The target is a pentapeptide repeat-containing protein from Streptomyces.

Target sequence: MLSESGHAVAGVRAKGPVIFSRCSLREATFTGTDLGGGLFADCDLRLTEFGAGGYRDLDLRGNDLSQVRGVGALQRVIVDRSQTLQLAEALAAELELTYGEDPDSA

Starting minibinder sequence: SPPRNPAYDFGSKVGDLNIAASKDDLEEVLERLEELKGRFKMDVEVDGDGDTYFIRIRASKEAAEYIRRLIRENPEEFFSNDAKVYLEDEEDED

This is the structural model for those sequences.
């Protein structure tokens, strides 16, 4: 996938795992990429979208995942237990859930 | 770098690892990798220009995993500044 979306990451066409350390990936889009075995360390992943692609063994530990998009694509990634809650928040935001204590019942 | 010696590397599992680095961090990352060459056999190639570089490491699978772990646990030892790598994340200037 080329960068026609304006946020595609060119480095994902490299052979072998890619380490992104201290990268600003805000609003970037990974589509048609193979990030397997890779690592994001201390990255800004706000509104980063994970589209169709390969993510097996991608290590996401240590990052704030609460604002990523495309959570359903992140199969077999490596996270800390605490990040499960972050992924739940990201999914809830993407789904635009309404919490029962928030809406006016009017 | 010299060509790979096929006789010595032929039977070992080769690992490829790539590091995305800013121009500002490039020299420090390479210095850290050069220090590791005293302990691990590795070939290091740099690709890219402008603001973003990809450092390709070819080594044994164990060495590649070790380097990956070092970076995960100690990113400031490889990236000493607050500079960040921007990968197709240019700020819009419409």
């Amino acid at each position: 996938m080329l960068s026609e979306s304006g946020h595609a990451v060119a480095g994902v066409r490299a052979k072998g795992p890619v380490i992104f350390s201290r990268c600003s990936l805000r609003e970037a889009t990974f589509t048609g990429t193979d990030l397997g075995g890779g690592l994001f360390a201390d990255c800004d992943l706000r509104l980063t979208e994970f589209g169709a692609g390969g993510y097996r063994d991608l290590d996401l530990r240590g990052n704030d995942l609460s604002q990523v998009r495309g959570v359903g694509a992140l199969q077999r990634v490596i996270v800390d237990r605490s990040q499960t809650l972050q992924l739940a928040e990201a999914l809830a935001a993407e789904l635009e859930l309404t919490y029962g204590e928030d809406p006016d019942s009017a | 770098s010299p060509p790979r010696n096929p006789a010595y590397d032929f039977g070992s599992k080769v690992g490829d690892l790539n590091i995305a680095a800013s121009k500002d961090d490039l020299e420090e990352v390479l210095e850290r990798l050069e220090e590791l060459k005293g302990r691990f056999k590795m070939d290091v190639e740099v690709d890219g220009d402008g603001d973003t570089y990809f450092i390709r490491i070819r080594a044994s699978k164990e060495a590649a995993e070790y380097i990956r772990r070092l970076i995960r646990e100690n990113p400031e030892e490889f990236f000493s500044n607050d500079a960040k790598v921007y990968l197709e994340d240019e700020e819009d200037e419409d």

None of these binders has been made or tested, so every structure and outcome here is a prediction.

## Arginine at 18

Q: What does N18R, in the binder's first strand, do to the starting design?

A: It scores about the same, so the starting design remains the incumbent. Asn18 hydrogen-bonds to the backbone of target Lys15, Gly16 and Pro17. Arginine gives that up but keeps the main-chain pairing with target Pro17 and Ile19, and lies against Lys15 despite their like charges. The binder shifts, and its Ala83 gains a backbone bond to target Arg22. These gains may offset the loss.

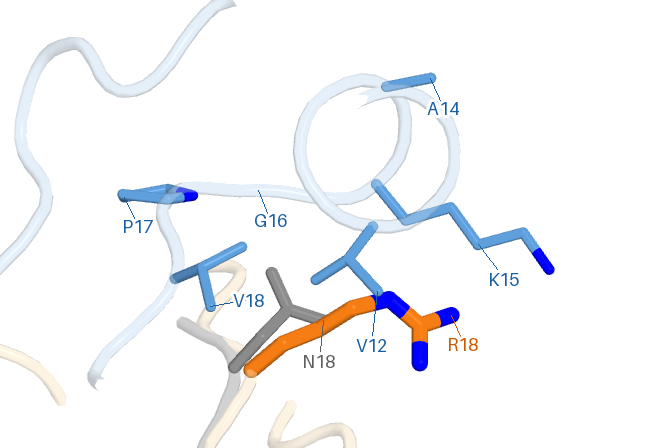
N18R beside target Lys15, Gly16, Pro17 and Val18, with the old side chain gray, the new one orange and target residues blue. The close-ups each come from a single predicted structure, whose polar contacts are dashed; the text counts only contacts that most of the models share.

## Isoleucine at 18

Q: How does N18I fare at the same spot?

A: The mutant scores below the incumbent. Isoleucine keeps the strand pairing and the contact with target Val18, but its hydrocarbon side chain cannot hydrogen-bond to the target's Lys15–Pro17 loop. The binder moves and, unlike with arginine, finds no new contact, which probably leaves the loss uncompensated.

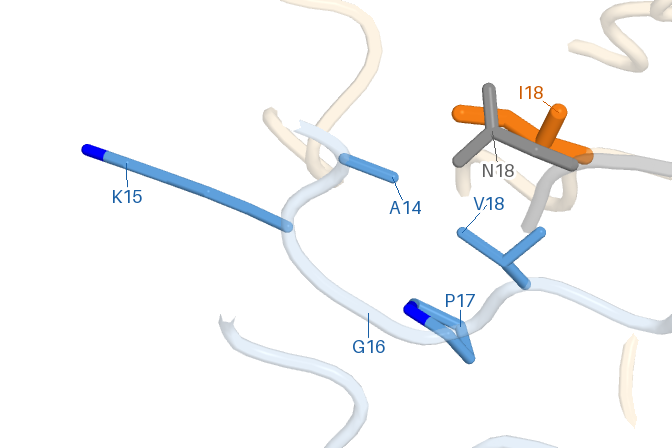
N18I with target Lys15, Gly16, Pro17 and Val18.

## Alanine at 17

Q: What happens when L17A shortens the neighboring strand residue?

A: The calculation strongly disfavors it. Leu17 rests against target Pro17 and Ile19, and with alanine the binder can no longer be placed with confidence. A methyl group is probably too small to cover this hydrophobic patch.

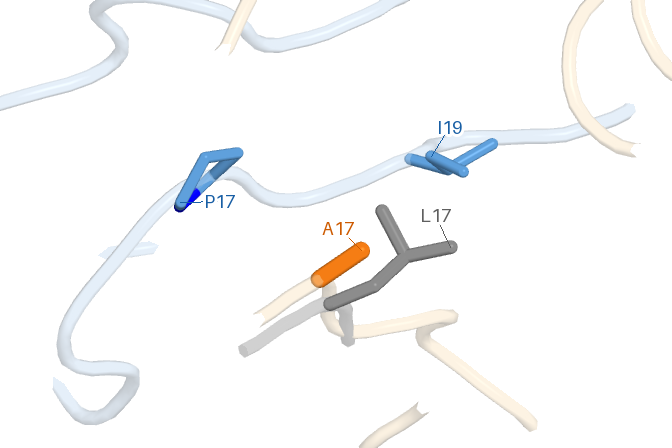
L17A with target Pro17 and Ile19.

## Tyrosine at 16, lysine at 68

Q: What comes of pairing D16Y in the first strand with R68K in the second helix?

A: The pair scores above the incumbent and replaces it. Tyr16 touches target Lys15, as aspartate did, and its ring may offer more surface to lysine's aliphatic stem. Lys68 keeps arginine's contact with target Ile19 and its hydrogen bond to the Gly37 backbone, but not the one to Gly38. Since the substitutions arrive together, neither can claim the gain.

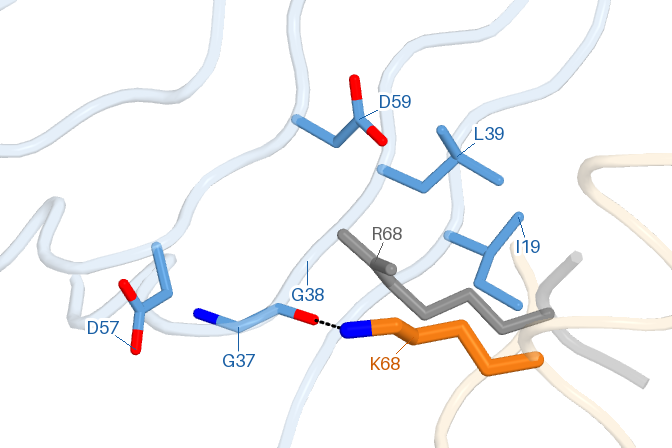
R68K with target Ile19, Gly37 and Gly38.

## Glutamate at 17

Q: How does the binder's first strand respond to L17E?

A: This mutant is disfavored. Glutamate still reaches target Ile19 but leaves Pro17, and a carboxylate is likely a poor partner for such a nonpolar surface. As the binder resettles, its Pro75 meets target Arg22 and Asp42, while its Asn81 and Val85 lose backbone hydrogen bonds to target Arg22 and Ser24, respectively.

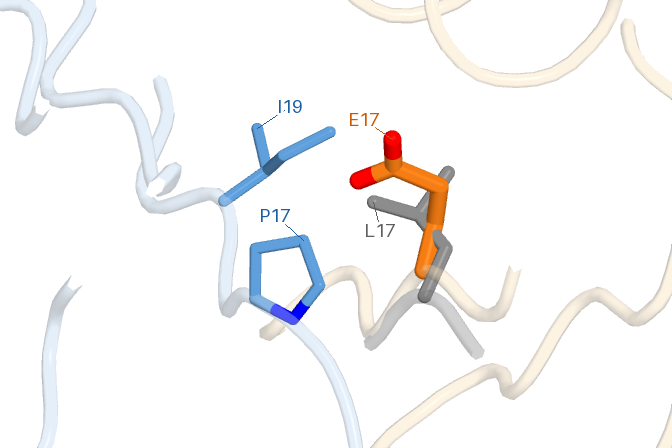
L17E with target Pro17 and Ile19.

## Isoleucine at 18, new background

Q: What does N18I do now that the binder carries Tyr16 and Lys68?

A: Again it scores below the incumbent. The side-chain hydrogen bonds to the target loop vanish, along with a contact with target Ala14. Binder Leu17 and Phe54 also lose target Pro17 and Val18, respectively, though binder Asp89 picks up target Gly6. The repeat suggests that asparagine's amide does useful work.

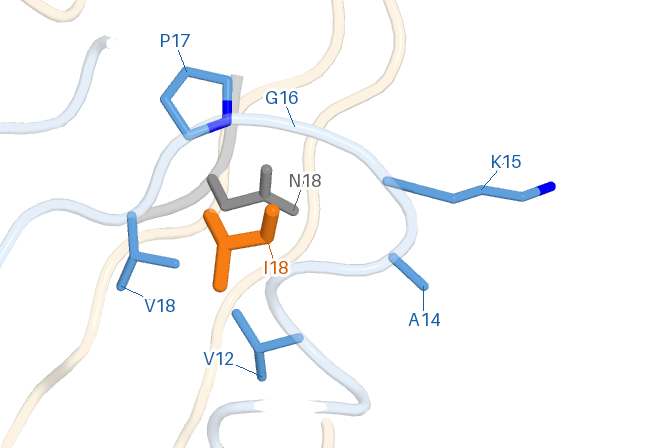
N18I with target Ala14, Lys15, Gly16, Pro17 and Val18.

## Glycine at 92

Q: Does D92G, in the binder's tail, matter?

A: The calculation is essentially indifferent, and Asp92 stays. Neither residue has a lasting contact with the target, so removing this charge probably costs the interface nothing.

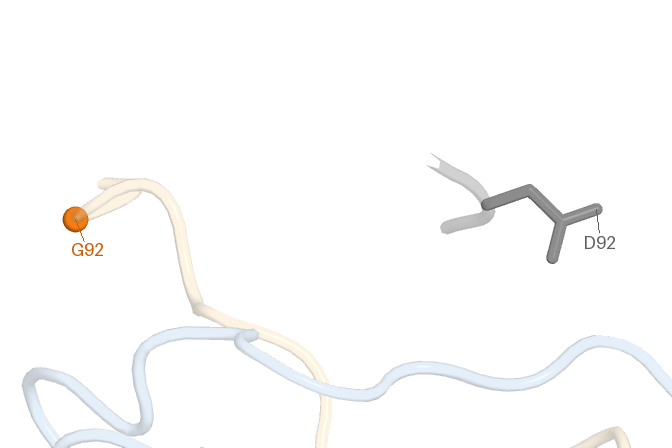
D92G, with the old binder overlaid on the new pose and no target residue near enough to draw.

## Phenylalanine at 16

Q: What is the effect of Y16F, which removes a hydroxyl from the binder's first strand?

A: The mutant scores level with the incumbent, which keeps its tyrosine. Either ring lies against target Lys15, so the hydroxyl appears dispensable.

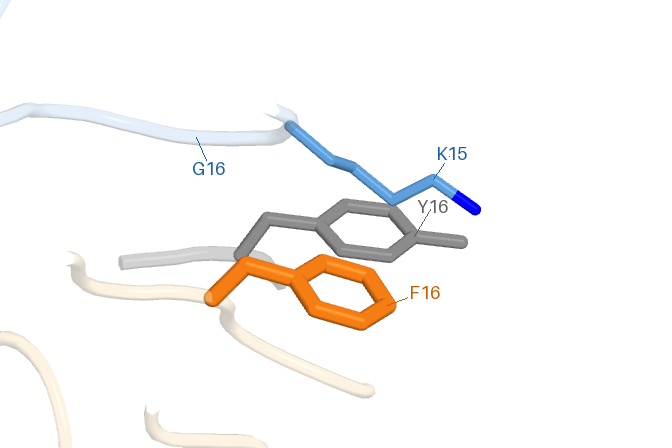
Y16F with target Lys15 and Gly16.

## Alanine at 71, glutamate at 80

Q: How do I71A in the second helix and S80E in the following loop fare together?

A: They score below the incumbent. Ala71 still touches target Ile19, and Glu80, like serine, only grazes target Arg22. The binder shifts, its Asn18 loses target Ala14, and the backbones of its Phe79 and Asn81 let go of Arg22. Less bulk at 71 may loosen the fit, but Glu80 could also be responsible.

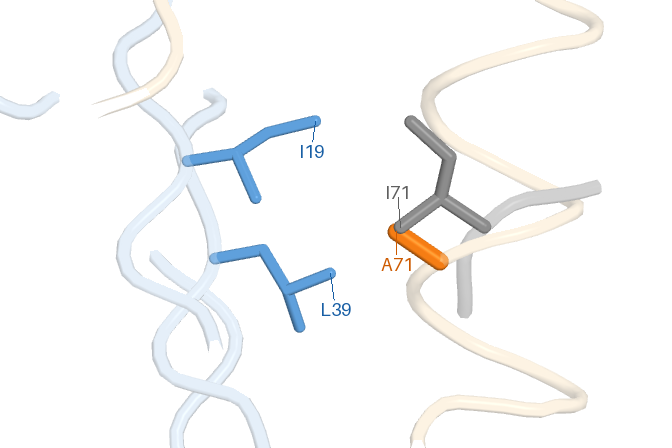
I71A with target Ile19 and Leu39.

## Leucine at 91

Q: What does E91L change by putting a hydrophobic residue in the tail?

A: The result is about even, and the substitution is not kept. Neither glutamate nor leucine engages the target steadily, so the added nonpolar surface seems to have nothing to bury against.

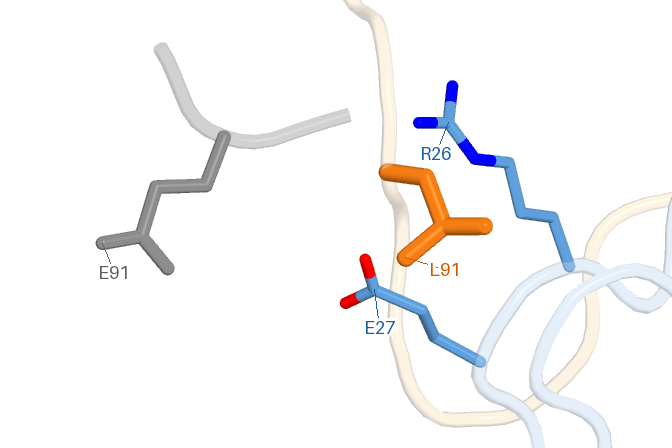
E91L near target Arg26 and Glu27, with the old binder overlaid on the new pose.

## Tryptophan at 71

Q: What does I71W do in the binder's second helix?

A: The calculation favors it, making it the new incumbent. Isoleucine touched only target Ile19, whereas tryptophan also covers target Ser21 and hydrogen-bonds to it. The binder adjusts so that its Ala20 pairs with the Ser21 backbone, extending the strand pairing. Binder Phe79 leaves Ser21, and it and Asn81 lose their backbone bonds to target Arg22. A broad ring with a hydrogen-bond donor seems to suit this partly polar surface well enough to outweigh those losses.

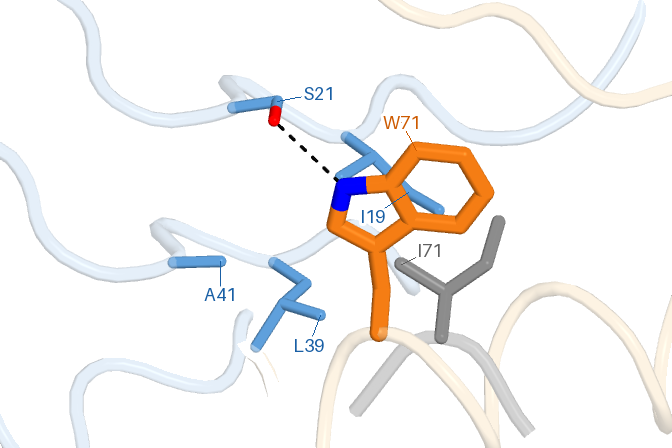
I71W with target Ile19, Ser21, Leu39 and Ala41.

## Tyrosine at 20

Q: How does the first strand take A20Y?

A: The mutant scores above the incumbent and is carried forward. Tyrosine retains alanine's backbone bonds to target Ile19 and Ser21 and its contact with Phe20, and also reaches Val18. Covering these neighboring hydrophobic side chains is a plausible source of the gain. With the accompanying shift, binder Lys68 meets target Pro17 and binder Phe79 meets target Asp42, while binder Arg72 leaves target Leu39.

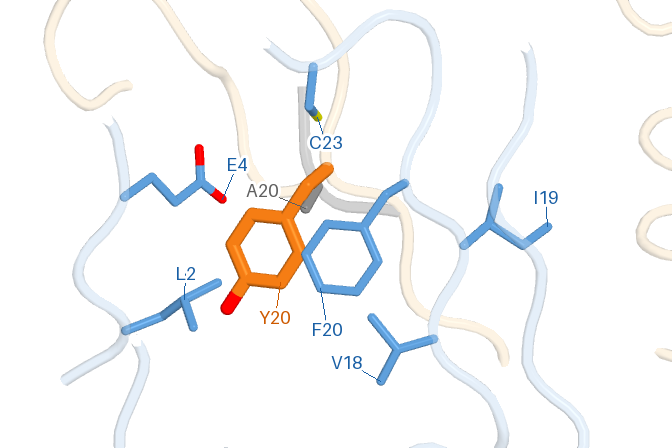
A20Y with target Val18, Ile19 and Phe20.

## Isoleucine at 52, valine at 54

Q: What follows from T52I and F54V in the binder's third strand?

A: Together they are disfavored. Thr52 only brushed target Cys23, while Ile52 sits against target Leu2. Position 54 has no steady target contact before or after. The binder moves, losing its Lys68 contact with target Pro17 and its Phe79 contact with target Asp42. The local changes do not explain the drop well, and neither substitution can be singled out.

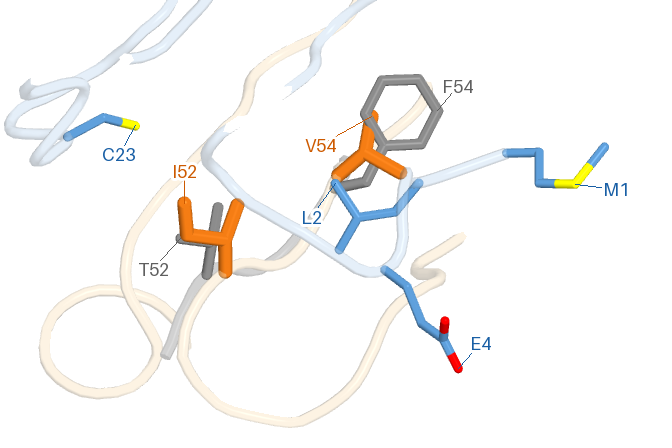
T52I and F54V with target Leu2 and Cys23.

## Methionines at 17 and 21

Q: How do L17M and A21M, both in the first strand, compare with the incumbent?

A: They score far below it. Met17 holds target Ile19 but loses Pro17, and Met21 only skims target Leu2, Ser21 and Cys23. In the altered pose, binder Lys68 and Phe79 lose target Pro17 and Asp42, respectively. Binder Lys68 and Arg72 reach target Leu39, and Arg72 forms a salt bridge with target Asp59, but that is not enough. Uncovering Pro17 may be costly, though the effect of Met21 cannot be separated out.

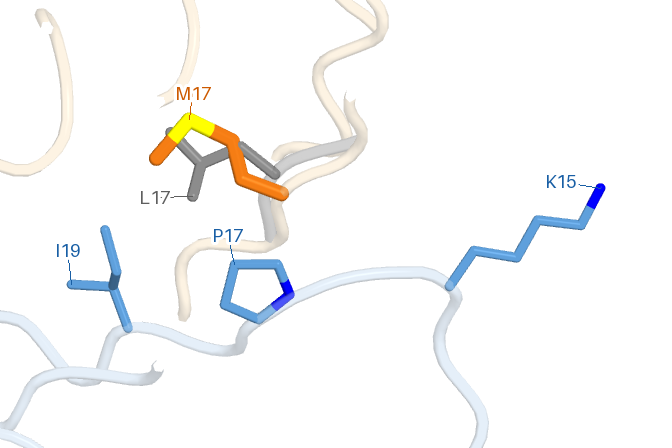
L17M with target Lys15, Pro17 and Ile19.

## Methionine at 18, arginine at 68

Q: What happens when N18M is combined with K68R, which restores the helix's original residue?

A: The calculation disfavors the pair by a wide margin. Met18 keeps the strand pairing and touches target Ala14 and Val18, but lacks asparagine's hydrogen bonds to the loop. Arg68 bonds to the backbone of target Gly37 and Gly38 but gives up lysine's contact with Pro17. The binder shifts, with its Arg72 gaining target Leu39 and its Phe79 losing target Asp42. The missing amide is a reasonable suspect, although both substitutions may contribute.

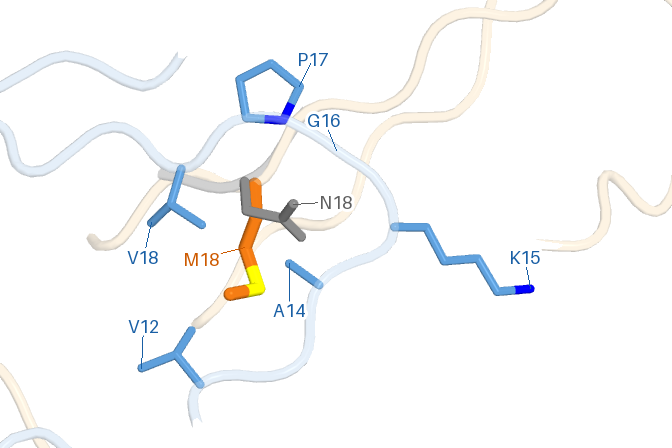
N18M with target Ala14, Lys15, Gly16, Pro17 and Val18.

## Leucine at 19, lysine at 21

Q: What do I19L and A21K do to the binder's first strand?

A: The mutant scores far lower. In the incumbent, binder Ile19 lies against the target's own Ile19, and Ala21 just grazes target Ser21 and Cys23. The mutant yields no reliable docked structure. Leucine is less suited to strands than isoleucine, and lysine may crowd the interface, but either explanation is a guess.

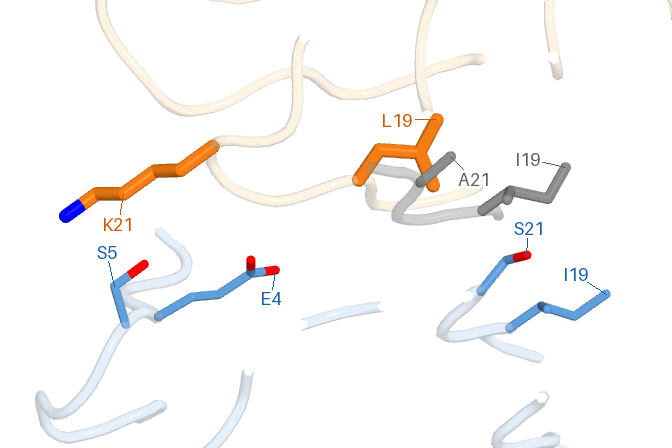
I19L and A21K with target Ile19 and Ser21, with the mutant overlaid on the earlier design's pose.

## Tyrosine at 17

Q: What about an aromatic ring in this strand, with L17Y?

A: It is heavily disfavored. Leucine's contacts with target Pro17 and Ile19 give way to a complex that cannot be modelled confidently. Since alanine and glutamate also scored below leucine, the site appears to need a particular size and shape as well as hydrophobicity.

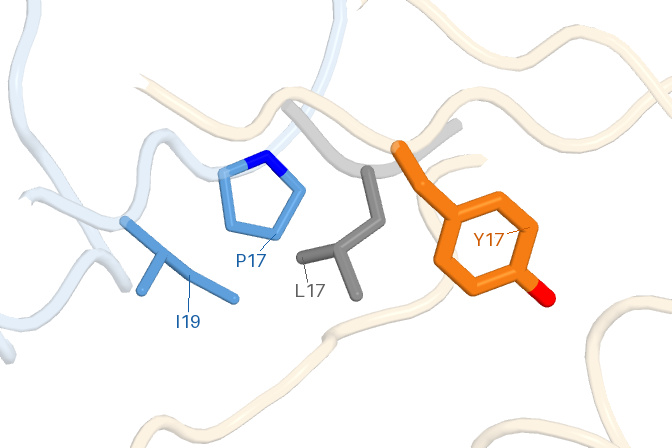
L17Y with target Pro17 and Ile19.

## Glutamine at 18, glutamate at 25

Q: How do N18Q in the first strand and D25E in the first helix fare, each adding a methylene?

A: They score far below the incumbent. Asn18 bonded to the target's loop backbone and Asp25 formed a salt bridge with target Arg22, but the mutant has no dependable pose. The functional groups are unchanged, so the extra reach may misplace one or both.

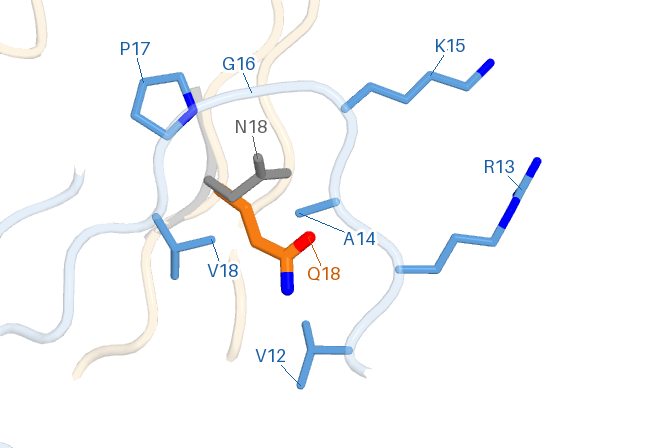
N18Q with target Ala14, Lys15, Gly16, Pro17 and Val18.

## Phenylalanine at 66

Q: What does Y66F do in the binder's second helix?

A: It scores about the same, and Tyr66 is retained. Neither ring makes steady contact with the target, which fits the lack of effect.

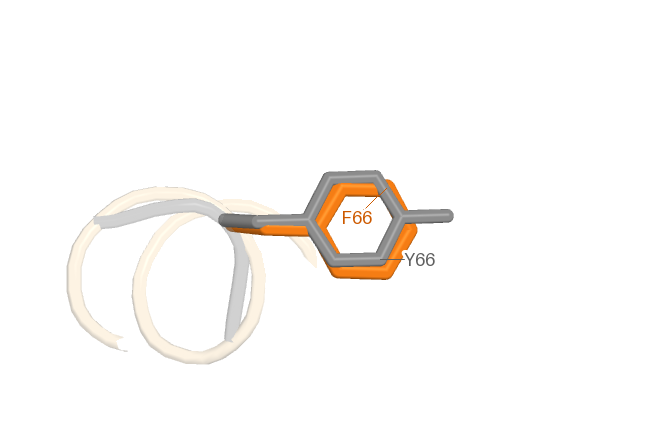
Y66F, with no target residue near enough to draw.

## What the target wants

The best design carries D16Y, A20Y, R68K and I71W. It scores far above the start, with a confidently predicted interface.

Final sequence: SPPRNPAYDFGSKVGYLNIYASKDDLEEVLERLEELKGRFKMDVEVDGDGDTYFIRIRASKEAAEYIKRLWRENPEEFFSNDAKVYLEDEEDED

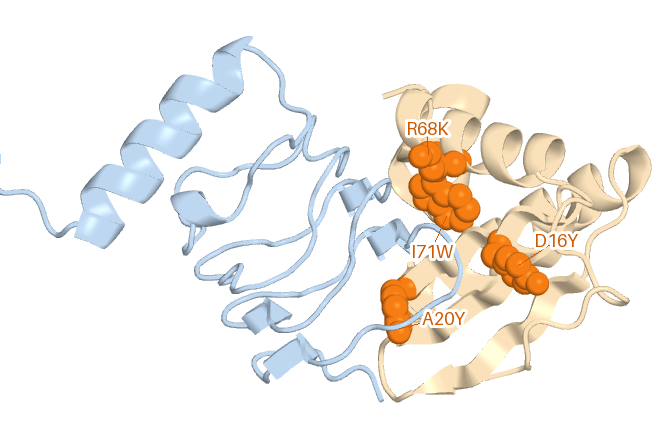
The final complex, with the target pale blue, the binder pale orange and side chains that differ from the start as orange spheres.

The predictions favor a binder strand that pairs with the target backbone from Pro17 to Ser21. Along it, binder position 17 wants leucine against target Pro17 and Ile19. Position 18 is well served by asparagine bonding to the Lys15–Pro17 loop, though arginine was tolerated in the starting design. Position 20 benefits from tyrosine over target Val18 and Phe20, and either tyrosine or phenylalanine works at 16, beside target Lys15.

From the binder's second helix, the calculation favors tryptophan at 71, which in the final model covers target Ile19, Ser21 and Leu39 and hydrogen-bonds to Ser21. The binder's Ile19, Asp25 and Lys68 also contact the target and seem worth keeping, although they were only changed in pairs.

The predictions argue against small, charged or bulky aromatic residues at binder position 17, and against purely hydrophobic ones at 18. Long side chains at 21 deserve caution, having appeared only in strongly disfavored pairs. The substitutions at 66, 91 and 92, which lack steady target contacts, make little computed difference.